Designing a minibinder against an anti-sigma factor antagonist from Conexibacter

Target, anti-sigma factor antagonist from Conexibacter (possibly one domain of it): MTIEHDIGNAHDGPFGLHAAKLGGTYRMRLRGEFDLAAVETVEDALARAFDGDTQLLEIDLGQLTFLDSSGLRTILEARDRAASSGVRLRLVRGIEPVQRVFAITGLEASLPFADEPCG

Starting minibinder, the first "current lead": RRRRRRRRRRRFRSLEDLIILVLEIVELVIYLYRNDGVDPETVLYIIIELIRYMLYAYIERAQ

Computed backbone of the complex, before any changes:
Amino acid sequence: MTIEHDIGNAHDGPFGLHAAKLGGTYRMRLRGEFDLAAVETVEDALARAFDGDTQLLEIDLGQLTFLDSSGLRTILEARDRAASSGVRLRLVRGIEPVQRVFAITGLEASLPFADEPCG
Amino acid sequence: RRRRRRRRRRRFRSLEDLIILVLEIVELVIYLYRNDGVDPETVLYIIIELIRYMLYAYIERAQ
């Protein structure tokens, strides 16, 4: 039996985060606006992912409506921490405005976006 | 009524939010330069395009 274990929800204004662990996969679903106000919340969830027995960290951007440079930097820091910790990283693509931030910075091809969104 | 009042006020408190936006972009660009090896001409391009896009996106968000 493999059941998604809800690690926690964080709702603070227009940003929400749902984290759950399924086997060796830690999945963070981000919702709303990922800007400087949300960074600490995301960092706390990431710390839990790296403090546990995680083999795959999945960050789902599909429900974000806004992403700025502080949110992007947080994702890059997660990429680098995953690499140094032996954790695989996977990103689920967001809507076009979110993806454009990655495209402008030249990161869309270098970050581990899934070939297809998991629905 | 809170939705309208917050939207009207949410266009940042103007100057402070613009300063924060610029600082966030600078921090990201420094990170890219140091960790991903982005060259100076590409850095300038990224800064300009990010400022343009983020200002637009922040305006859209305030709606």

Every structure and every binding outcome here is computed, the outcomes resting on a modeled interface score, and nothing has been measured in a lab.

1. Problem: Two edits arrive together, E24K and L50F. In the binder's first helix, E24 sits near the target's D68, a like charge, while its backbone hydrogen-bonds to the target's S69. In the second helix, L50 packs against the target's I104 and T105. What do a reversed charge and a larger ring do here? Solution: The pair scores far below the current lead, which stays as it was. The model finds no placement it trusts, so there are no new contacts to read. The bulk of F50 may be hard to fit, but the two effects can't be separated.

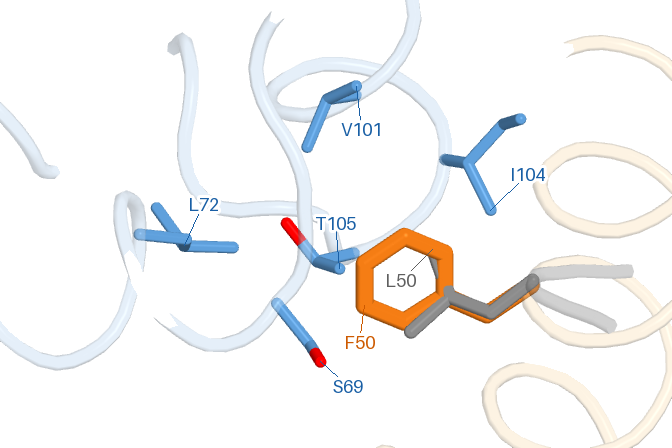
L50F close-up, with the old side chain gray, the new one orange and the target's residues, including I104 and T105, blue. These views use one predicted model apiece and draw its polar contacts as dashes; some don't hold up in repeat predictions, and the text doesn't count them.

2. Problem: E24Q is tried alone. It keeps roughly the size of E24 but removes the negative charge beside the target's D68. Does easing that like-charge contact help? Solution: Predicted binding is much weaker, and the edit is dropped. Again the predicted complex is too uncertain to show what Q24 touches. The charge seems to matter, though the contacts don't say why.

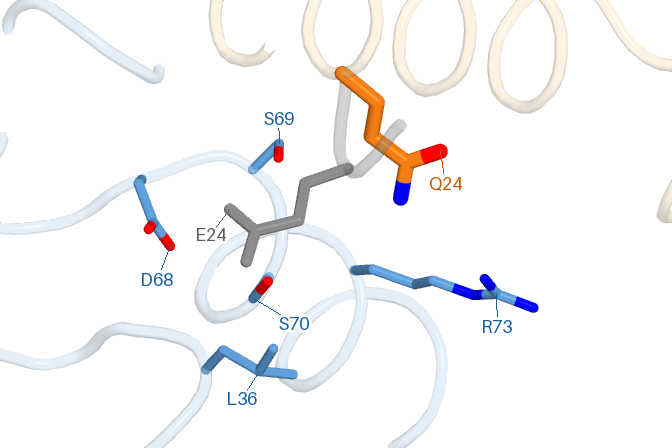
E24Q close-up, with the target's D68, S69, S70 and R73.

3. Problem: I59 lies in the binder's second helix and has no steady contact with the target. The edit I59N puts a polar side chain in place of a greasy one. Does a position away from the interface matter? Solution: It does in the prediction: the variant falls far below the lead, without a reliable pose. Since I59 touches nothing on the target, a likely reason is that its greasy side chain supports the binder's own fold.

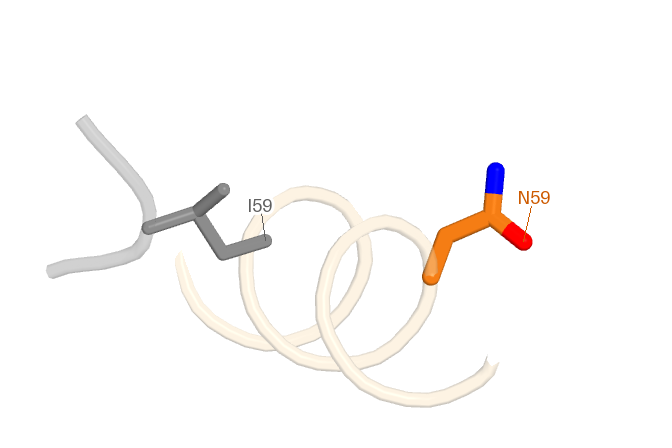
I59N close-up, the variant laid onto the earlier design's pose, with no target residue near enough to draw.

4. Problem: A57E and R61F come as a pair near the end of helix 2. A57 packs on the target's F66. R61 also packs there and on E33, and forms salt bridges with the target's E33 and D35. What if the acid and the greasy ring trade places with them? Solution: The score drops a long way and the lead stands. No dependable contacts emerge for either residue. F61 can't form R61's salt bridges, and E57 adds negative charge near acidic residues; either could contribute.

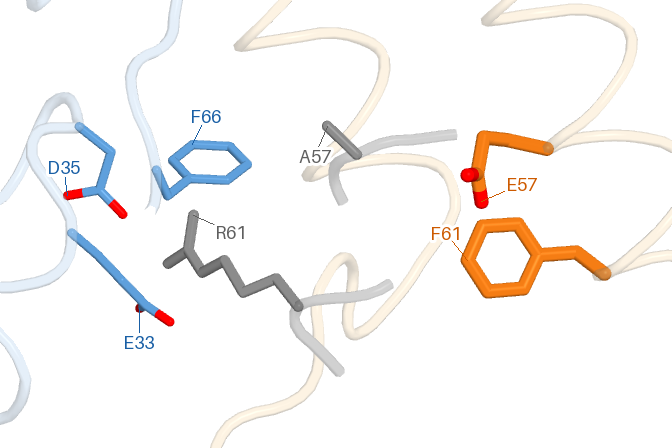
A57E and R61F close-up, laid onto the earlier pose, with the target's E33, D35 and F66.

5. Problem: E24K returns, now with Y53K. Y53, in helix 2, packs on the target's P97, R100, V101 and I104, and its side chain hydrogen-bonds to the backbone of P97. Can lysines serve at both places? Solution: Predicted binding is far weaker than the lead's, and neither edit is kept. The model is unsure where this binder sits. K53 lacks an aromatic ring and brings positive charge close to R100, a plausible part of the problem.

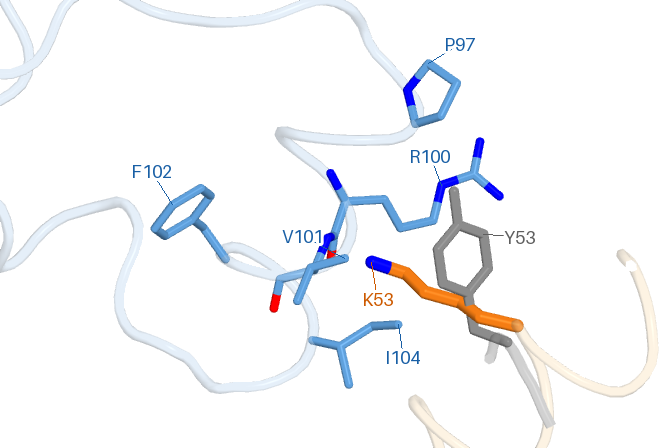
Y53K close-up, laid onto the earlier pose, with the target's P97, R100, V101 and I104.

6. Problem: A57M revisits the small alanine that packs on the target's F66, this time with a long, greasy side chain. Is there room for it? Solution: This variant scores above the lead and replaces it, so M57 is carried forward. M57 still packs on F66 and now reaches the target's P97 as well. The extra greasy surface probably accounts for the gain.

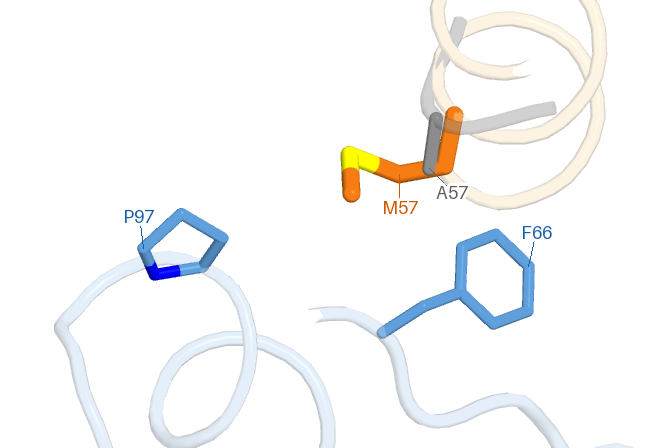
A57M close-up, with the target's F66 and P97.

7. Problem: E27D and I59N are added to the new lead. E27, in helix 1, forms a salt bridge with the target's R73; aspartate has the same charge on a shorter side chain. I59 still has no steady target contact. How does the pair fare? Solution: Far below the lead, with no trustworthy pose, so both are discarded. I59N has already failed alone, which leaves the share due to E27D open.

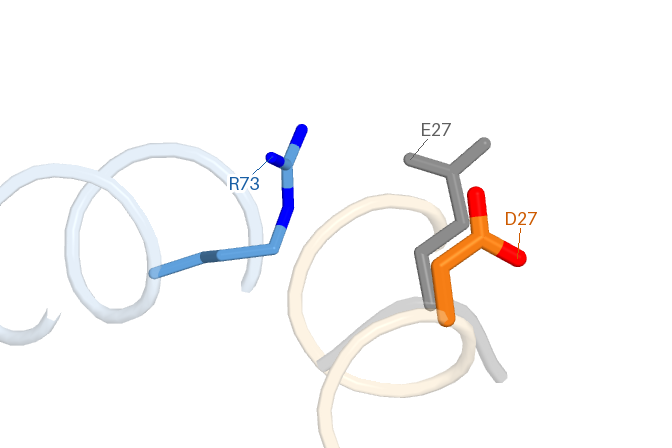
E27D close-up, laid onto the earlier pose, with the target's R73.

8. Problem: D36P replaces an aspartate in helix 1 that forms a salt bridge with the target's R79. Can this position take a proline? Solution: Predicted binding is much weaker and the lead holds. The binder settles in a different pose, where P36 has no steady contact with the target. Proline carries no charge to pair with R79 and tends to disrupt helices, so both losses may count.

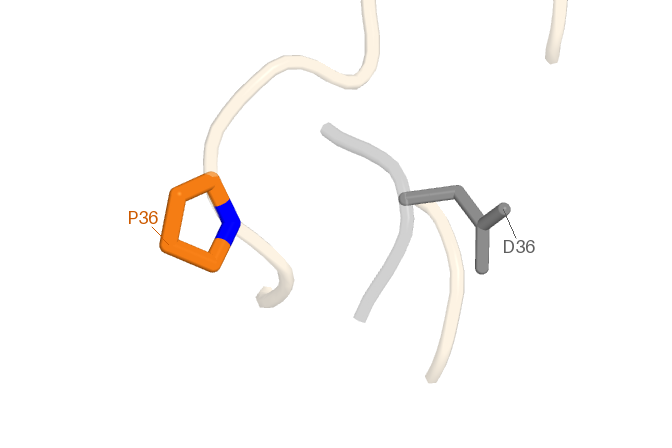
D36P close-up, the old binder laid onto the new pose, with no target residue near enough to draw.

9. Problem: V26 lies in helix 1 without a steady target contact. The edit V26G strips its side chain away. Does the binder need it? Solution: Apparently so, as the variant scores far below the lead and its pose can't be relied on. Glycine makes helices more flexible and leaves less greasy surface for packing, so the damage is probably within the binder.

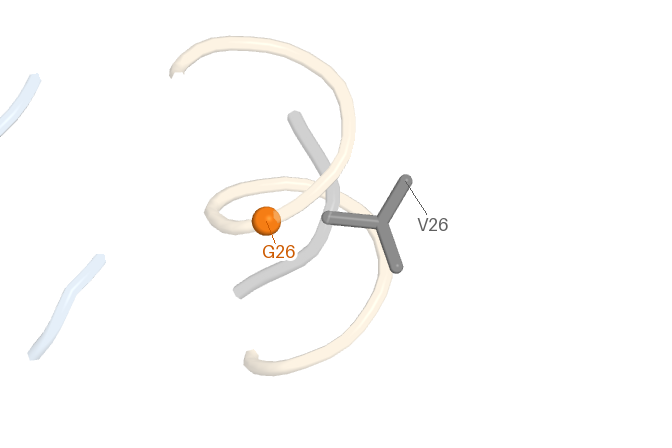
V26G close-up, laid onto the earlier pose, with no target residue near enough to draw.

10. Problem: Y53Q tests the tyrosine on its own. In the current lead it packs on the target's R100, V101 and I104 and hydrogen-bonds to the backbone of P97. Is a polar, uncharged side chain enough? Solution: No, by a wide margin in the prediction, and Y53 stays. Q53 hydrogen-bonds to R100, and the binder's E49 now packs on I104, but the tyrosine's own contacts are gone. Losing the broad ring likely costs more than the new contacts return.

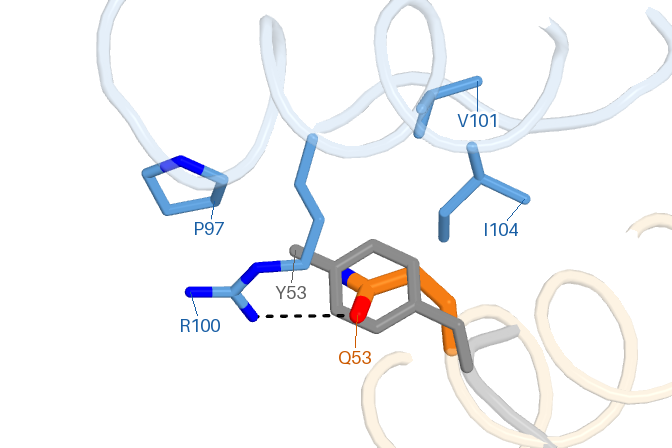
Y53Q close-up, with the target's P97, R100, V101 and I104.

11. Problem: R9I and E24Q are combined. R9, in the binder's leading loop, has no steady target contact; E24 now hydrogen-bonds to the target's S70. Does glutamine do better in this lead? Solution: The score is again far lower, and the lead is unchanged. No contacts can be read with confidence. E24Q also failed alone in the starting design, but R9I has no separate test.

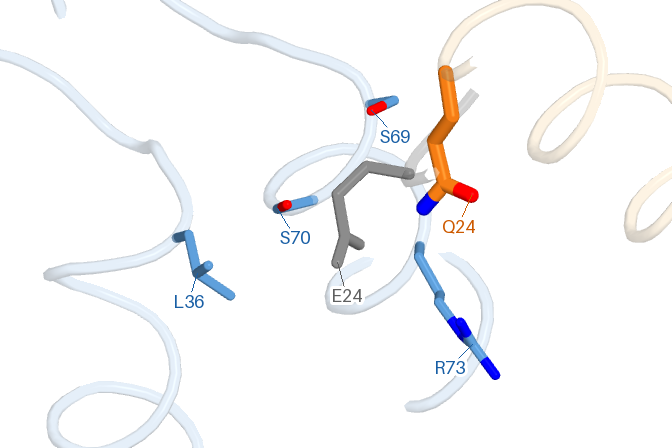
E24Q close-up, with the target's S69, S70 and R73.

12. Problem: Y53E and M54L change neighbors in helix 2. Y53 has its ring against the target's R100, V101 and I104, and M54 packs on D68 and V101. Would an acid facing R100 pay off? Solution: Predicted binding falls well short of the lead's, and both edits go. The pose is too unsure to tell whether E53 meets R100. A lost aromatic ring fits the result, though M54L may share the blame.

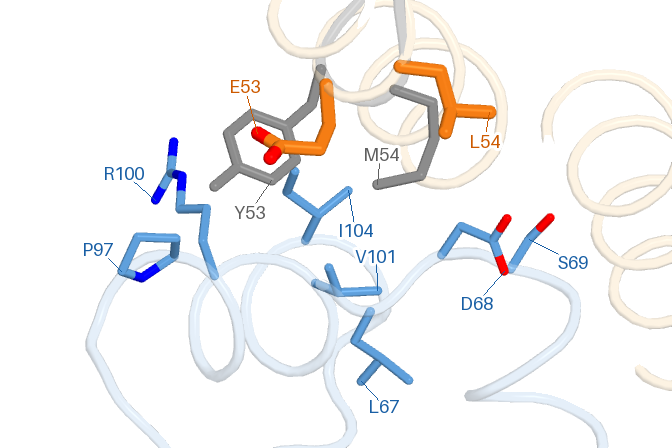
Y53E and M54L close-up, laid onto the earlier pose, with the target's D68, P97, R100, V101 and I104.

13. Problem: E24D and Y53V come together. The first keeps the charge on a shorter side chain, where E24 hydrogen-bonds to the target's S70. The second keeps position 53 greasy but removes the ring and its hydrogen bond to P97's backbone. Is either compromise acceptable? Solution: Together they score far below the lead, which remains in place, and the model commits to no pose. V53 is smaller and can't make Y53's side-chain hydrogen bond, but E24D's part is unknown.

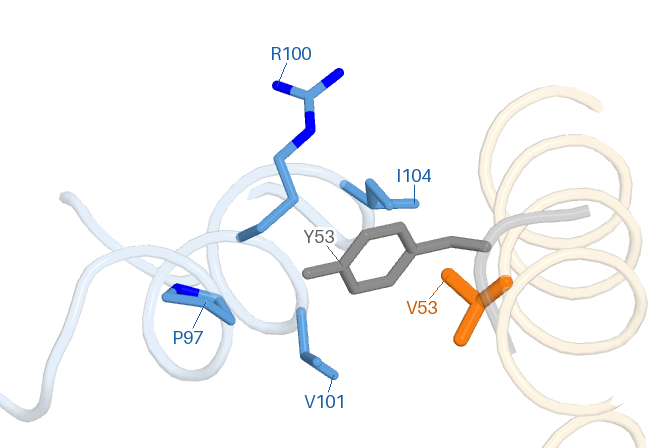
Y53V close-up, laid onto the earlier pose, with the target's P97, R100, V101 and I104.

14. Problem: E27D is now tried alone, at the salt bridge with the target's R73. Does the shorter acid suffice? Solution: The prediction says no: binding is much weaker, and E27 is retained. No reliable contacts replace the old one. With the charge unchanged, the shorter reach is the likely cause.

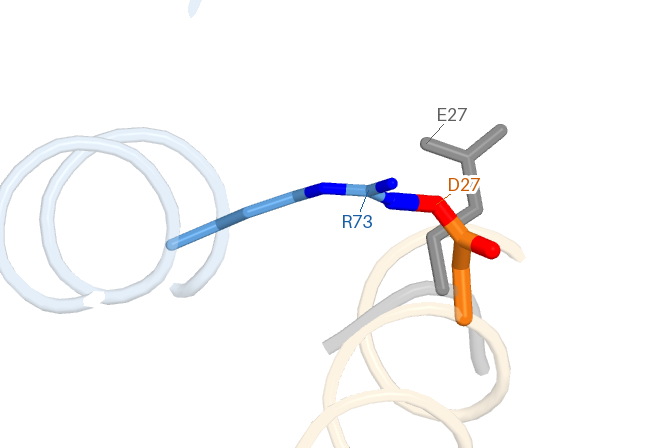
E27D close-up, with the target's R73.

15. Problem: Y45, in helix 2, only grazes the target's I104. Y45R exchanges its ring for a long, positively charged side chain. Does so light a contact leave room for change? Solution: Not here; the variant lands far below the lead, and its placement is uncertain. A charge beside greasy I104 is a poor match, but such a slight contact hardly explains so large a drop.

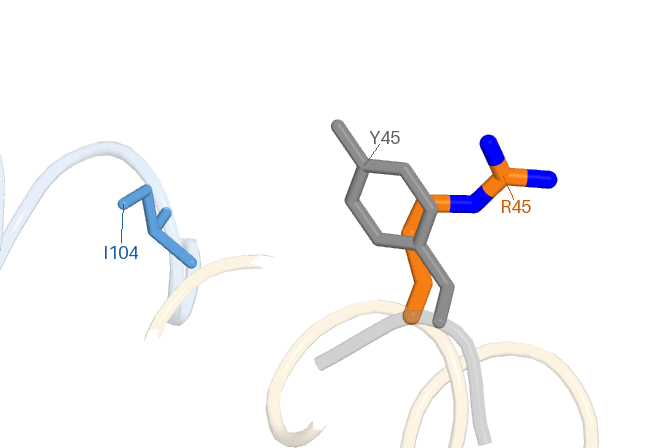
Y45R close-up, laid onto the earlier pose, with the target's I104.

16. Problem: R13D and L23E both add negative charge, R13D in the leading loop and L23E in helix 1. Neither original residue has a steady target contact. Can such edits affect binding at all? Solution: The pair scores above the lead, so D13 and E23 are both carried forward. Neither touches the target steadily, though the binder's E27 now packs on R73. The contacts don't explain the gain directly, and it can't be assigned to either edit.

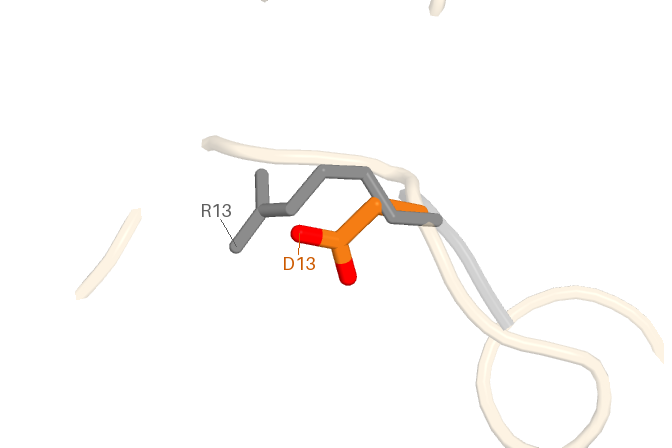
R13D close-up, with no target residue near enough to draw.

17. Problem: E49, in helix 2, lightly touches the target's I104. E49L offers that greasy neighbor a greasy partner. Does the match help? Solution: The score falls far below the lead, and E49 stays. L49 touches I104 as lightly as before, while elsewhere the backbone hydrogen bond from I25 to S69 and E27's packing on R73 disappear. Those losses fit the result, but why this edit causes them is unclear.

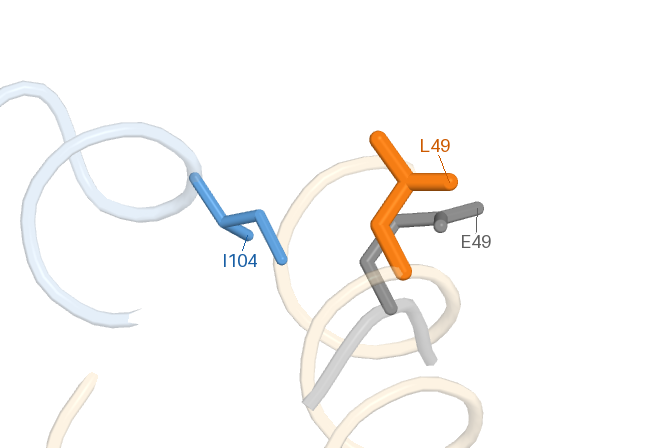
E49L close-up, with the target's I104.

18. Problem: M54N and R61Y are paired. M54 packs on the target's D68; R61 packs on E33 and F66 and forms salt bridges with E33 and D35. Can a small polar residue and an uncharged ring take over? Solution: Predicted binding is far weaker, and the lead is kept. N54 has only light contact with F66, D68 and S69, and Y61 with E33, T65 and F66. E49 gains packing on I104, but I25's hydrogen bond to S69 and the packing of L50 and Y58 are lost. Y61 can't replace the salt bridges, a probable factor alongside M54N.

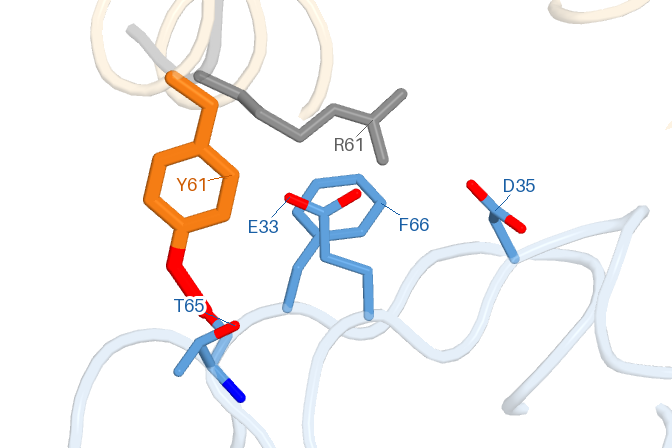
R61Y close-up, with the target's E33, D35, T65 and F66.

The overall best is the lead from trial 16, carrying A57M, R13D and L23E. It scores far above the starting design.

Final design: RRRRRRRRRRRFDSLEDLIILVEEIVELVIYLYRNDGVDPETVLYIIIELIRYMLYMYIERAQ

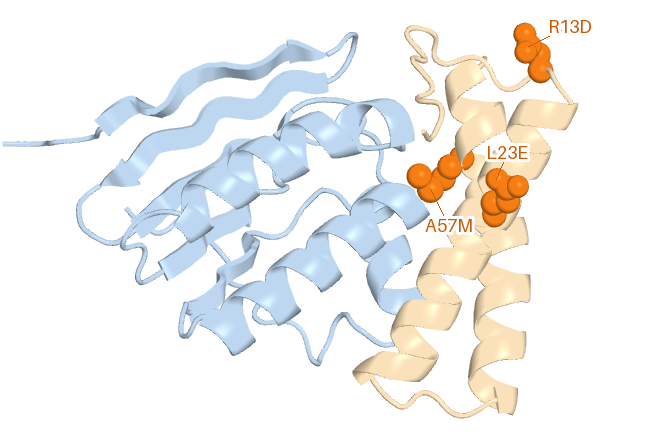
The whole final complex, target pale blue and binder pale orange, with the side chains that differ from the start as orange spheres.

What this target wants from a binder

The predictions favor two binder helices that combine greasy packing with well-placed charge. In helix 2, position 53 wants tyrosine: K, Q, E and V all fail there, and Q fails alone. Position 57 wants a long, greasy side chain against the target's F66 and P97. L50 and I46 pack beside T105, but I46 is untested and L50F was tried only alongside E24K. R61 suits the acidic E33 and D35; its replacements failed only in pairs, as did those of M54.

In helix 1, keep glutamate at 27, facing R73, since even aspartate falls short. Keep it at 24 too: losing the charge is costly, while aspartate there remains unresolved. D36 pairs with R79, and proline is a poor choice. L28, Y31 and L32 add packing in the final model but were never varied.

Avoid treating residues with little or no target contact as free to change. V26G, I59N, Y45R and E49L are all predicted to be costly, yet R13D and L23E together help.